# Reading a nanobody interface through its mutations

The target is a colicin immunity domain-containing protein from Streptomyces.

Target sequence, possibly one domain of the protein: MNDKAARPRHWKTAREVPEGSGAGMQLDLMRRLSRAEIRPGRFAKQWLDARRKALNEGERIGDHLCRALNQVFYALDEYAIDPAFREDGDTTDAELLDIVNRTLARIDGTGMK

Starting nanobody, numbered sequentially along the chain: ELQLVESGGGLVQAGGSLTVSCAASGRTIDGYTLGWSRQAPGKERELVAGISFAGRTYYADSVKGRFTISRDNAKNTLYLQMNSLKPEDTAMYYCAAKTGGVSLKRLGEFAEYWGQGTQVTVSG

Predicted structure:
């Protein structure tokens, strides 16, 4: 079987994204981090896993949501998951949390209009 | 599970060029920091190049200007282009990966996944 054909994995807004999708898992993890229900290092690892799931399954999301999630992705490039390896100038746990909170605010504001 | 397999090693004359490749399977390399380490007989393994998932690069002083690391996420492959090769570049070359960000120069200390290596031998 191939992954076949015509899977309707296209979602414009966060409201449309299914919970079980890679993008849905990314959003859920961000909200859990915002609520202190997951530690930042575990968030980073699991969020990147969810992104890979989204890519592997051919998910497509609207431009605004895509840009928002990409901000988290690029922030993680400078975030050391293991605290023992952090260096001056790396994104801190607090900075990561702030970026995620700002991203959620942007995502949540999209549906208001 | 991410698996890494190197290829492209061989015998090359001093001054020559060679590209080694690292094919990943089991998972996409998106979101992984990647790199190349090498180990010559009787020496410690050393990181020679690293590349972040946003495209930032690191090179050891001994290879700067001669080696180029690149990644192709669509092909799930990491590359190392080696130019102006010297006998001291002779080593087993290993590709390495770590989930998420890390100081690139320390990737070799903390890599989670390693390939089995490909031998590069520079004669002359």
């Amino acid at each position: 079987m191939n992954d076949k054909a015509a899977r309707p994995r296209h979602w414009k807004t966060a409201r449309e994204v299914p919970e079980g999708s890679g993008a849905g898992m990314q959003l859920d993890l961000m909200r859990r981090l915002s609520r202190a229900e997951i530690r930042p290092g575990r968030f980073a690892k699991q969020w990147l896993d969810a992104r890979r799931k989204a890519l592997n399954e051919g998910e497509r999301i609207g431009d605004h949501l895509c840009r928002a999630l990409n901000q988290v992705f690029y922030a993680l490039d400078e975030y050391a998951i293991d605290p023992a390896f952090r260096e001056d100038g790396d994104t801190t746990d607090a900075e990561l949390l702030d970026i995620v909170n700002r991203t959620l605010a942007r995502i949540d504001g999209t549906g208001m209009k | 599970e991410l698996q890494l397999v190197e290829s492209g090693g061989g015998l090359v004359q001093a001054g020559g060029s060679l590209t080694v490749s690292c094919a990943a399977s089991g998972r996409t390399i998106d979101g992984y920091t990647l790199g190349w380490s090498r180990q010559a007989p009787g020496k410690e393994r050393e990181l020679v190049a690293g590349i972040s998932f946003a495209g930032r690069t690191y090179y050891a002083d001994s290879v700067k200007g001669r080696f180029t690391i690149s990644r192709d996420n669509a092909k799930n492959t990491l590359y190392l282009q080696m130019n102006s090769l010297k006998p001291e570049d002779t080593a087993m070359y290993y590709c390495a990966a770590k989930t998420g960000g890390v100081s690139l120069k320390r990737l070799g200390e903390f890599a989670e996944y390693w390939g089995q290596g490909t031998q590069v031998t520079v004669s002359g």

All structures and outcomes here are computed predictions, and none has been measured in the lab.

## Round 1: Thr28→Asp

Thr28→Asp, in the binder's CDR1 loop, is likely a large setback. Threonine rests against the target's Arg52, whereas the variant has no reliably predicted position on the target. An acid might seem a natural partner for arginine, but nearby opposite charges are apparently not enough. The starting sequence remains the working design.

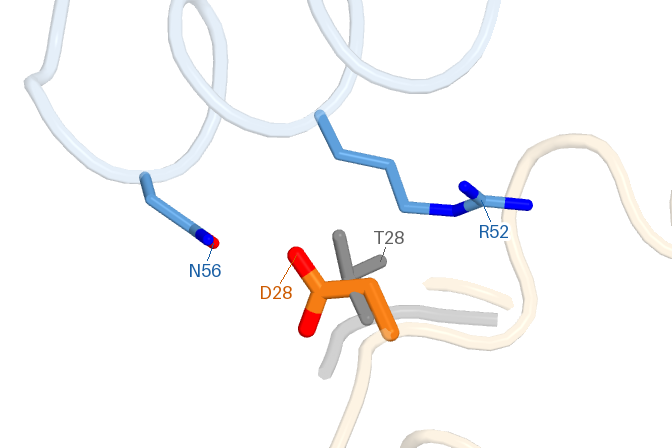
Thr28→Asp, with the old side chain in gray, the new one in orange, and target residues Arg52 and Asn56 in blue. The close-ups each come from a single predicted structure, whose polar contacts are dashed; the text goes by what most predictions agree on, which may be fewer bonds.

## Round 2: Gly101→Phe

For Gly101→Phe in CDR3, the model expects binding to hold about steady. Glycine only grazes the target, while the new ring lies against its Asp77, Glu78, Tyr79, Ala80 and Asp90. Covering acidic groups with a nonpolar ring may cost as much as the added contact earns. Gly101 stays.

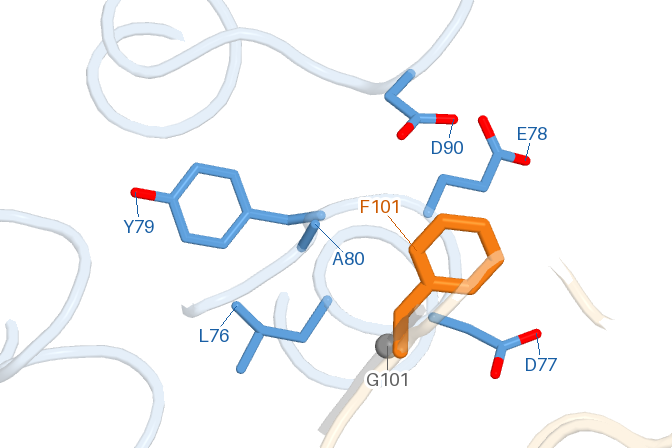
Gly101→Phe among target residues Leu76, Asp77, Glu78, Tyr79, Ala80 and Asp90.

## Round 3: Tyr32→Phe

Tyr32→Phe in CDR1 is evaluated next, and it badly hurts predicted binding. Tyrosine sits against the target's Arg52, and with phenylalanine no convincing complex emerges. Only a hydroxyl has gone, which suggests that the ring's polar tip matters, although the contacts do not show why. The mutation is dropped.

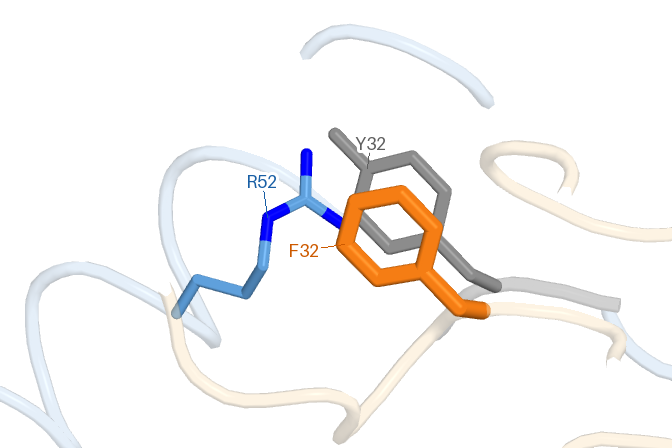
Tyr32→Phe beside the target's Arg52.

## Round 4: Tyr32→Ile

Tyr32→Ile is predicted to make the nanobody bind worse. Isoleucine keeps no lasting contact with the target, and the binder's Asp30 also loses its backbone hydrogen bond to target Arg52. A short, branched side chain probably cannot replace the broad face that tyrosine offers the arginine. Tyr32 is retained.

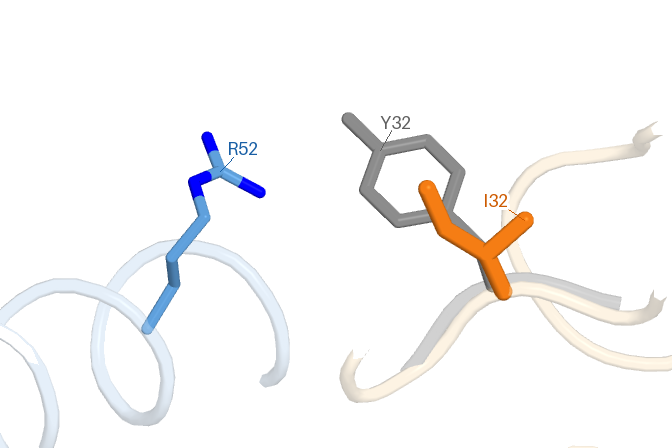
Tyr32→Ile next to the target's Arg52.

## Round 5: Asp30→Phe and Phe53→Lys

The variant with Asp30→Phe in CDR1 and Phe53→Lys in CDR2 has far lower predicted affinity than the working design. Asp30 normally forms a salt bridge with target Arg51, and Phe53 nestles against target Phe73, Leu76 and Asp77. The variant cannot be placed with confidence and is discarded. Losing either the charge pair or the aromatic contact could be responsible.

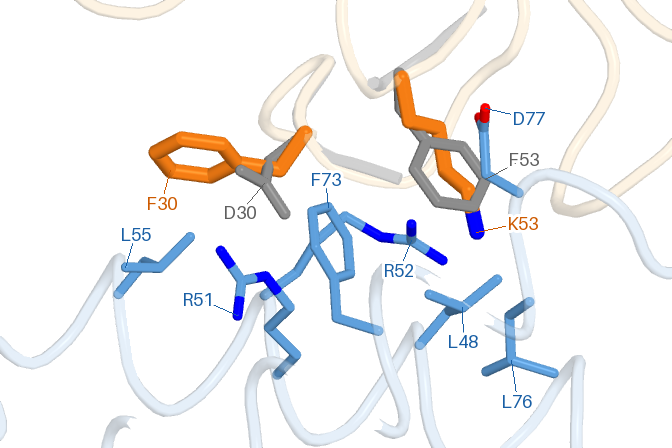
Asp30→Phe and Phe53→Lys laid onto the earlier pose, with target residues including Arg51, Phe73, Leu76 and Asp77.

## Round 6: Ala54→Arg and Gly100→Tyr

The sequence containing Ala54→Arg in CDR2 and Gly100→Tyr in CDR3 is expected to bind much more loosely. Ala54 fits against target Tyr74 and Asp77, while Gly100 skims target Leu48 and Ile81. With both enlarged, no dependable binding arrangement appears. Crowding or lost glycine flexibility is plausible, but the effects cannot be separated. Neither mutation is kept.

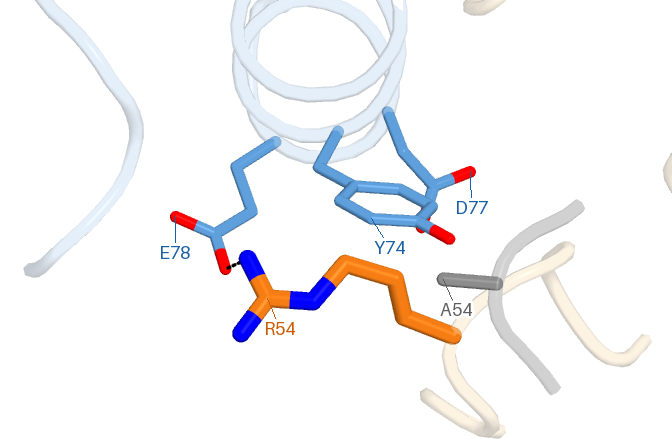
Ala54→Arg with target residues Tyr74, Asp77 and Glu78.

## Round 7: Thr28→Glu and Tyr32→Lys

Thr28→Glu with Tyr32→Lys is likely a major step backward. Both original CDR1 residues touch the target's Arg52, and their replacements leave the complex uncertain. Lysine removes a ring and may repel the arginine, though glutamate could also be at fault. The working design is unchanged.

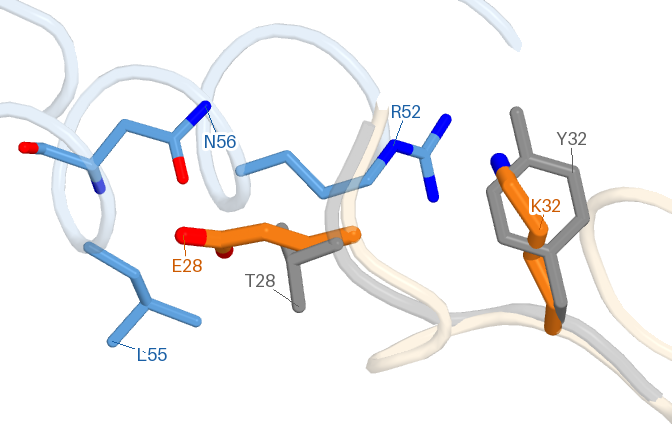
Thr28→Glu and Tyr32→Lys laid onto the earlier pose, near target Arg52, Leu55 and Asn56.

## Round 8: Phe53→Leu and Ser103→Asp

For Phe53→Leu in CDR2 with Ser103→Asp in CDR3, the model expects binding to fall sharply. It offers no trustworthy structure, so the old contacts are the only guide. Leucine has less surface to offer target Phe73 and Leu76, and aspartate puts a negative charge where serine hydrogen-bonds to the target's acidic Glu87. Either could hurt, and both are dropped.

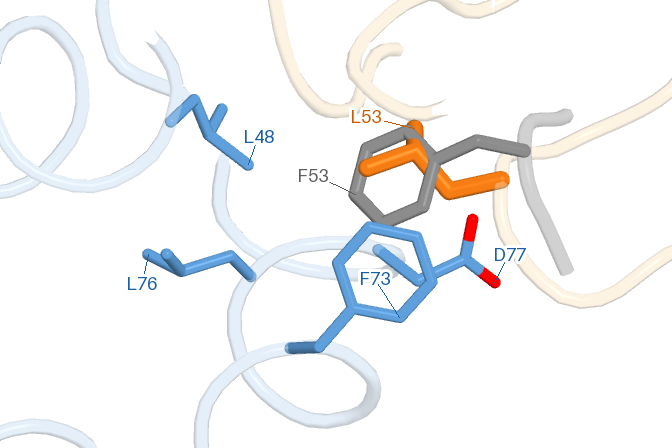
Phe53→Leu among target residues Leu48, Phe73, Leu76 and Asp77.

## Round 9: Asp30→Gly and Tyr32→Trp

Evaluated together, Asp30→Gly and Tyr32→Trp greatly weaken predicted binding. Glycine cannot keep the salt bridge to target Arg51 and may loosen CDR1, while tryptophan may be too bulky beside target Arg52. With no well-defined complex, both explanations remain guesses. The pair is set aside.

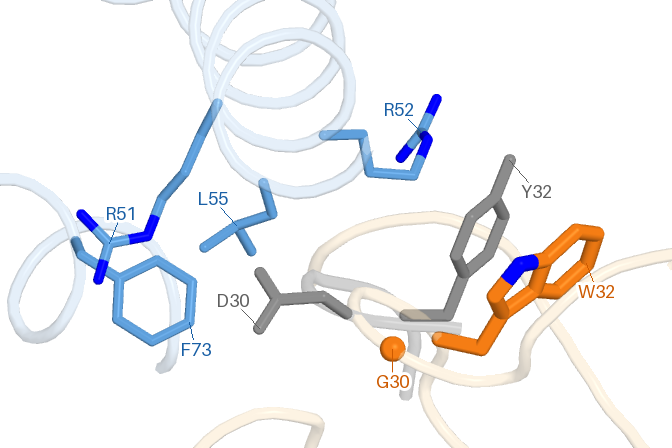
Asp30→Gly and Tyr32→Trp with target Arg51, Arg52, Leu55 and Phe73.

## Round 10: Thr28→Tyr and Gly100→Val

Thr28→Tyr and Gly100→Val are predicted to make the nanobody bind far worse. A large ring replaces the threonine beside target Arg52, and a branched residue replaces a flexible CDR3 glycine. Either might distort its loop, but the model finds no clear placement that would show this. Neither goes forward.

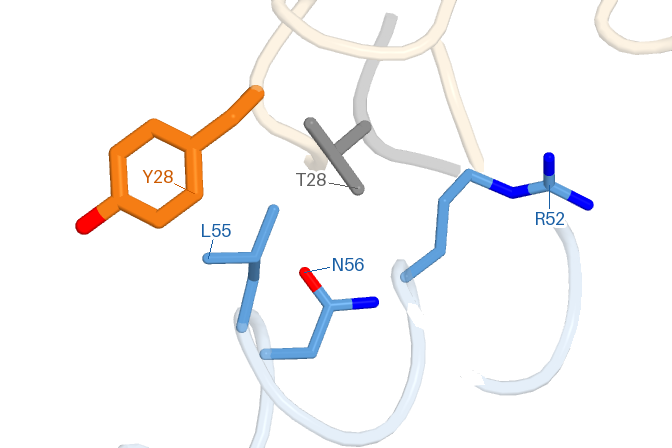
Thr28→Tyr near target residues Arg52, Leu55 and Asn56.

## Round 11: Phe53→Ile

The Phe53→Ile variant has lower predicted affinity than the working design. Isoleucine still meets target Phe73 and Asp77 but exchanges Leu76 for Tyr74, and the nanobody shifts. New hydrogen bonds join binder Arg27, Thr33 and Gly101 to target Asn56, Asp77 and Leu76, respectively.

Meanwhile, binder Thr28 leaves target Arg52, and binder Asp30 loses its salt bridge to target Arg51. The ring in CDR2 thus seems to help position CDR1 as well, and Phe53 stays.

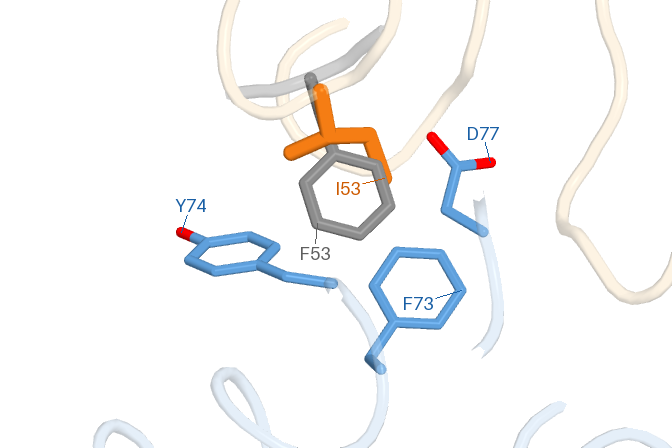
Phe53→Ile with target Phe73, Tyr74 and Asp77, the old binder laid onto the new pose.

## Round 12: Asp30→Glu and Ala54→Arg

The sequence carrying Asp30→Glu and Ala54→Arg is expected to bind far less tightly, and its position on the target is unresolved. Glutamate preserves the charge, but its extra length may spoil the fit to target Arg51. Arginine also adds bulk beside target Tyr74, so the cause is open. Both mutations are rejected.

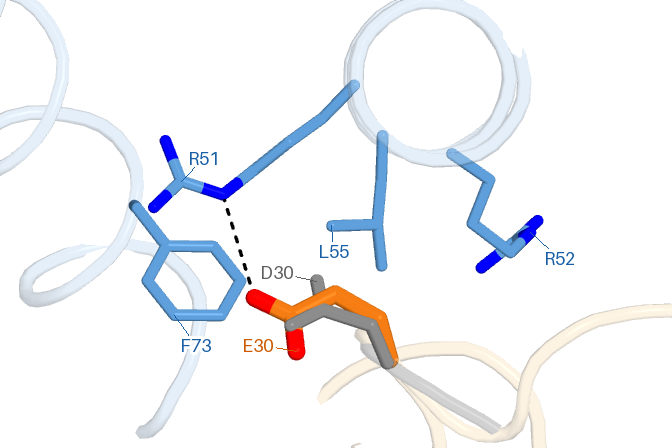
Asp30→Glu with target residues Arg51, Arg52, Leu55 and Phe73.

## Round 13: Arg56→Leu and Phe110→His

Arg56→Leu in CDR2 with Phe110→His in CDR3 is likely a wash. Leucine gives up arginine's salt bridge and hydrogen bond to target Asp77, while histidine maintains the contact with target Phe85. The salt bridge may be worth little because binder Ser52, Phe53 and Ala54 also hydrogen-bond to Asp77, though the two mutations could offset each other. Neither is adopted.

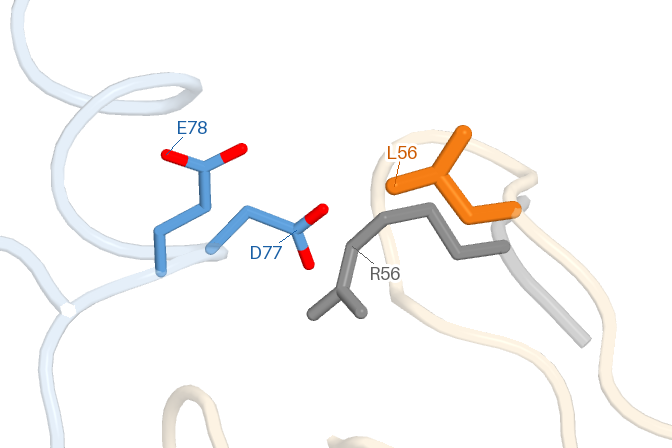
Arg56→Leu beside target Asp77 and Glu78.

## Round 14: Thr99→Asp

For Thr99→Asp in CDR3, the model expects binding to rise substantially. Threonine only brushes target Arg52 and Ile81, whereas aspartate forms a salt bridge with Arg52. That pairing apparently outweighs any repulsion from the target's nearby Asp49, and it lets CDR3 grip the same arginine as CDR1. Asp99 enters the working design.

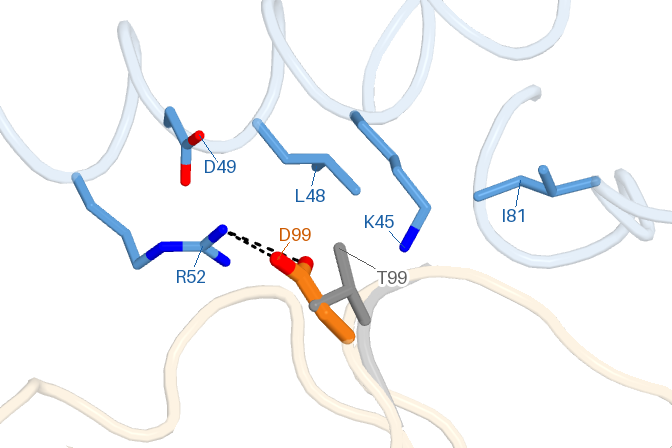
Thr99→Asp among target residues Lys45, Leu48, Asp49, Arg52 and Ile81.

## Round 15: Arg106→Lys and Phe110→Ala

Arg106→Lys and Phe110→Ala, both in CDR3, are evaluated as a pair and greatly help predicted binding. Lysine keeps arginine's salt bridge to target Glu87 and now also lies against that residue and Phe85. Alanine still touches target Phe85, and the binder's Glu109 joins it there.

The smaller side chains may let the two loops settle together more closely, though neither mutation can be credited alone. Both join Asp99 in the working design.

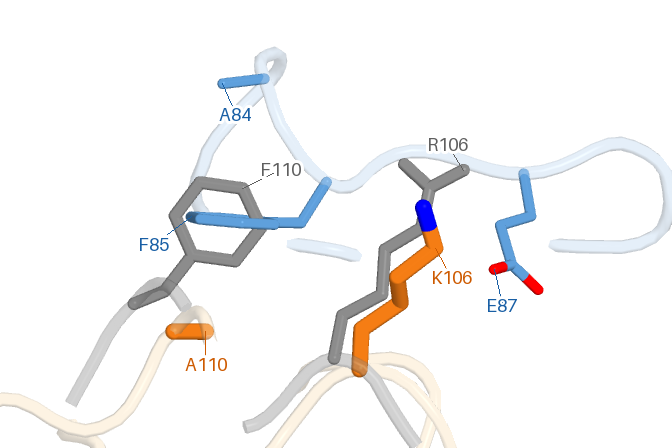
Arg106→Lys and Phe110→Ala with target Ala84, Phe85 and Glu87.

## Round 16: Phe53→Lys and Arg56→Thr

Phe53→Lys and Arg56→Thr are predicted to make binding much worse. In the working design, Phe53 contacts target Leu48, Phe73, Leu76 and Asp77, and Arg56 pairs with that aspartate. The variant yields no credible complex. A charge in this largely hydrophobic patch is the likelier problem, given rounds 11 and 13, but it is not tested alone. Both mutations are discarded.

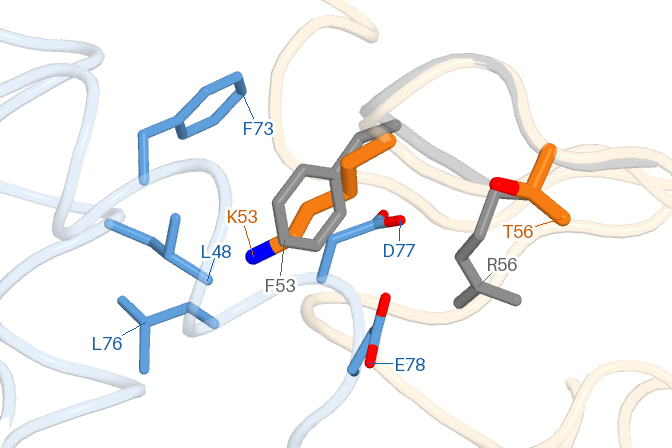
Phe53→Lys and Arg56→Thr laid onto the earlier pose, with target Leu48, Phe73, Leu76, Asp77 and Glu78.

## Round 17: Ala54→Arg and Lys98→Tyr

With Ala54→Arg in CDR2 and Lys98→Tyr in CDR3, predicted affinity is similar to the working design's. Arginine preserves alanine's contacts with target Tyr74 and Asp77, and position 98 remains at the fringe of the interface.

Elsewhere, binder Asp99 gains a backbone hydrogen bond to target Lys45, and binder Val102 and Ser103 engage target Phe85. The target's Glu87, however, loses its hydrogen bond from Ser103 and its salt bridge from Lys106. These changes appear to cancel, and the pair is not kept. Arg54 can evidently fit in this setting, which cautions against blaming it alone for rounds 6 and 12.

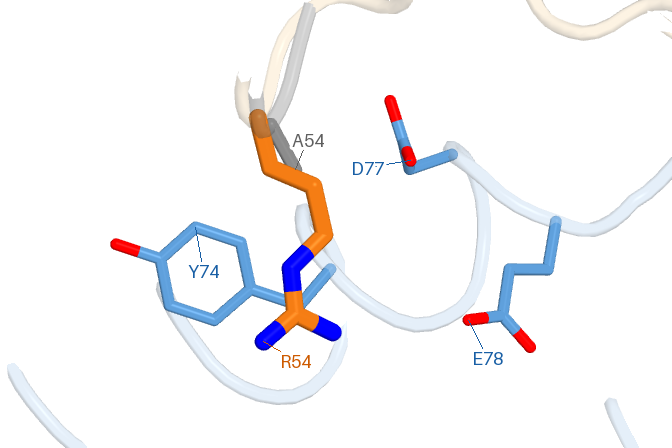
Ala54→Arg beside target Tyr74, Asp77 and Glu78.

## Round 18: Arg56→His

The sequence containing Arg56→His is expected to bind about as tightly as the working design. Histidine hydrogen-bonds to target Asp77 without the salt bridge, while binder Asp30 and Val102 pick up contacts with target Phe73 and Phe85, respectively. A positive charge at position 56 seems dispensable, but the mutation brings no clear gain and Arg56 stays.

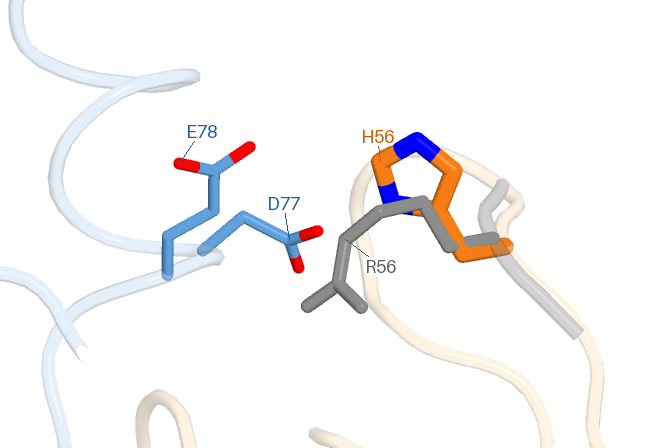
Arg56→His next to target Asp77 and Glu78.

## The final design

The best design overall comes from round 15. It carries Thr99→Asp, Arg106→Lys and Phe110→Ala, and is predicted to bind far better than the start.

Final sequence: ELQLVESGGGLVQAGGSLTVSCAASGRTIDGYTLGWSRQAPGKERELVAGISFAGRTYYADSVKGRFTISRDNAKNTLYLQMNSLKPEDTAMYYCAAKDGGVSLKKLGEAAEYWGQGTQVTVSG

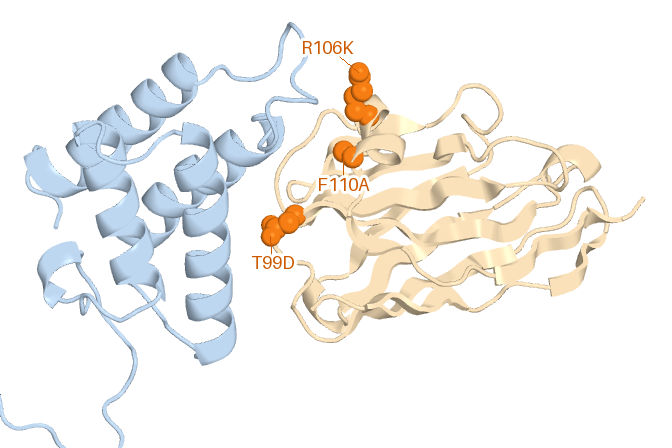
The final complex, with the target in pale blue, the binder in pale orange and the side chains that differ from the start as orange spheres.

## What this target wants from a binder

Around the target's helical Arg51 and Arg52, the predictions favor precisely placed acids: binder Asp30 for the former and Asp99 for the latter. They also favor keeping the binder's Thr28 and Tyr32 against Arg52. Aspartate at position 28 is strongly disfavored, as is even the conservative phenylalanine at 32.

The target's hydrophobic patch of Leu48, Phe73 and Leu76 is best served, among the residues tried, by aromatic Phe53. Beside it, target Asp77 takes hydrogen bonds from binder Ser52 and the CDR2 backbone, while position 56 appears more forgiving.

At the target loop bearing Phe85 and Glu87, the predictions favor binder Lys106 together with a small Ala110, supported by a hydrogen bond from Ser103 and contact from Glu109.

They argue against replacing the binder's Thr28, Tyr32 or Phe53, and suggest caution at Asp30 and Gly100, which are changed only in pairs. Extra contact alone, as with phenylalanine at 101, offers no clear predicted benefit. The modelled gains come from matching charge and refining the fit of CDR3 while leaving CDR1 and CDR2 intact.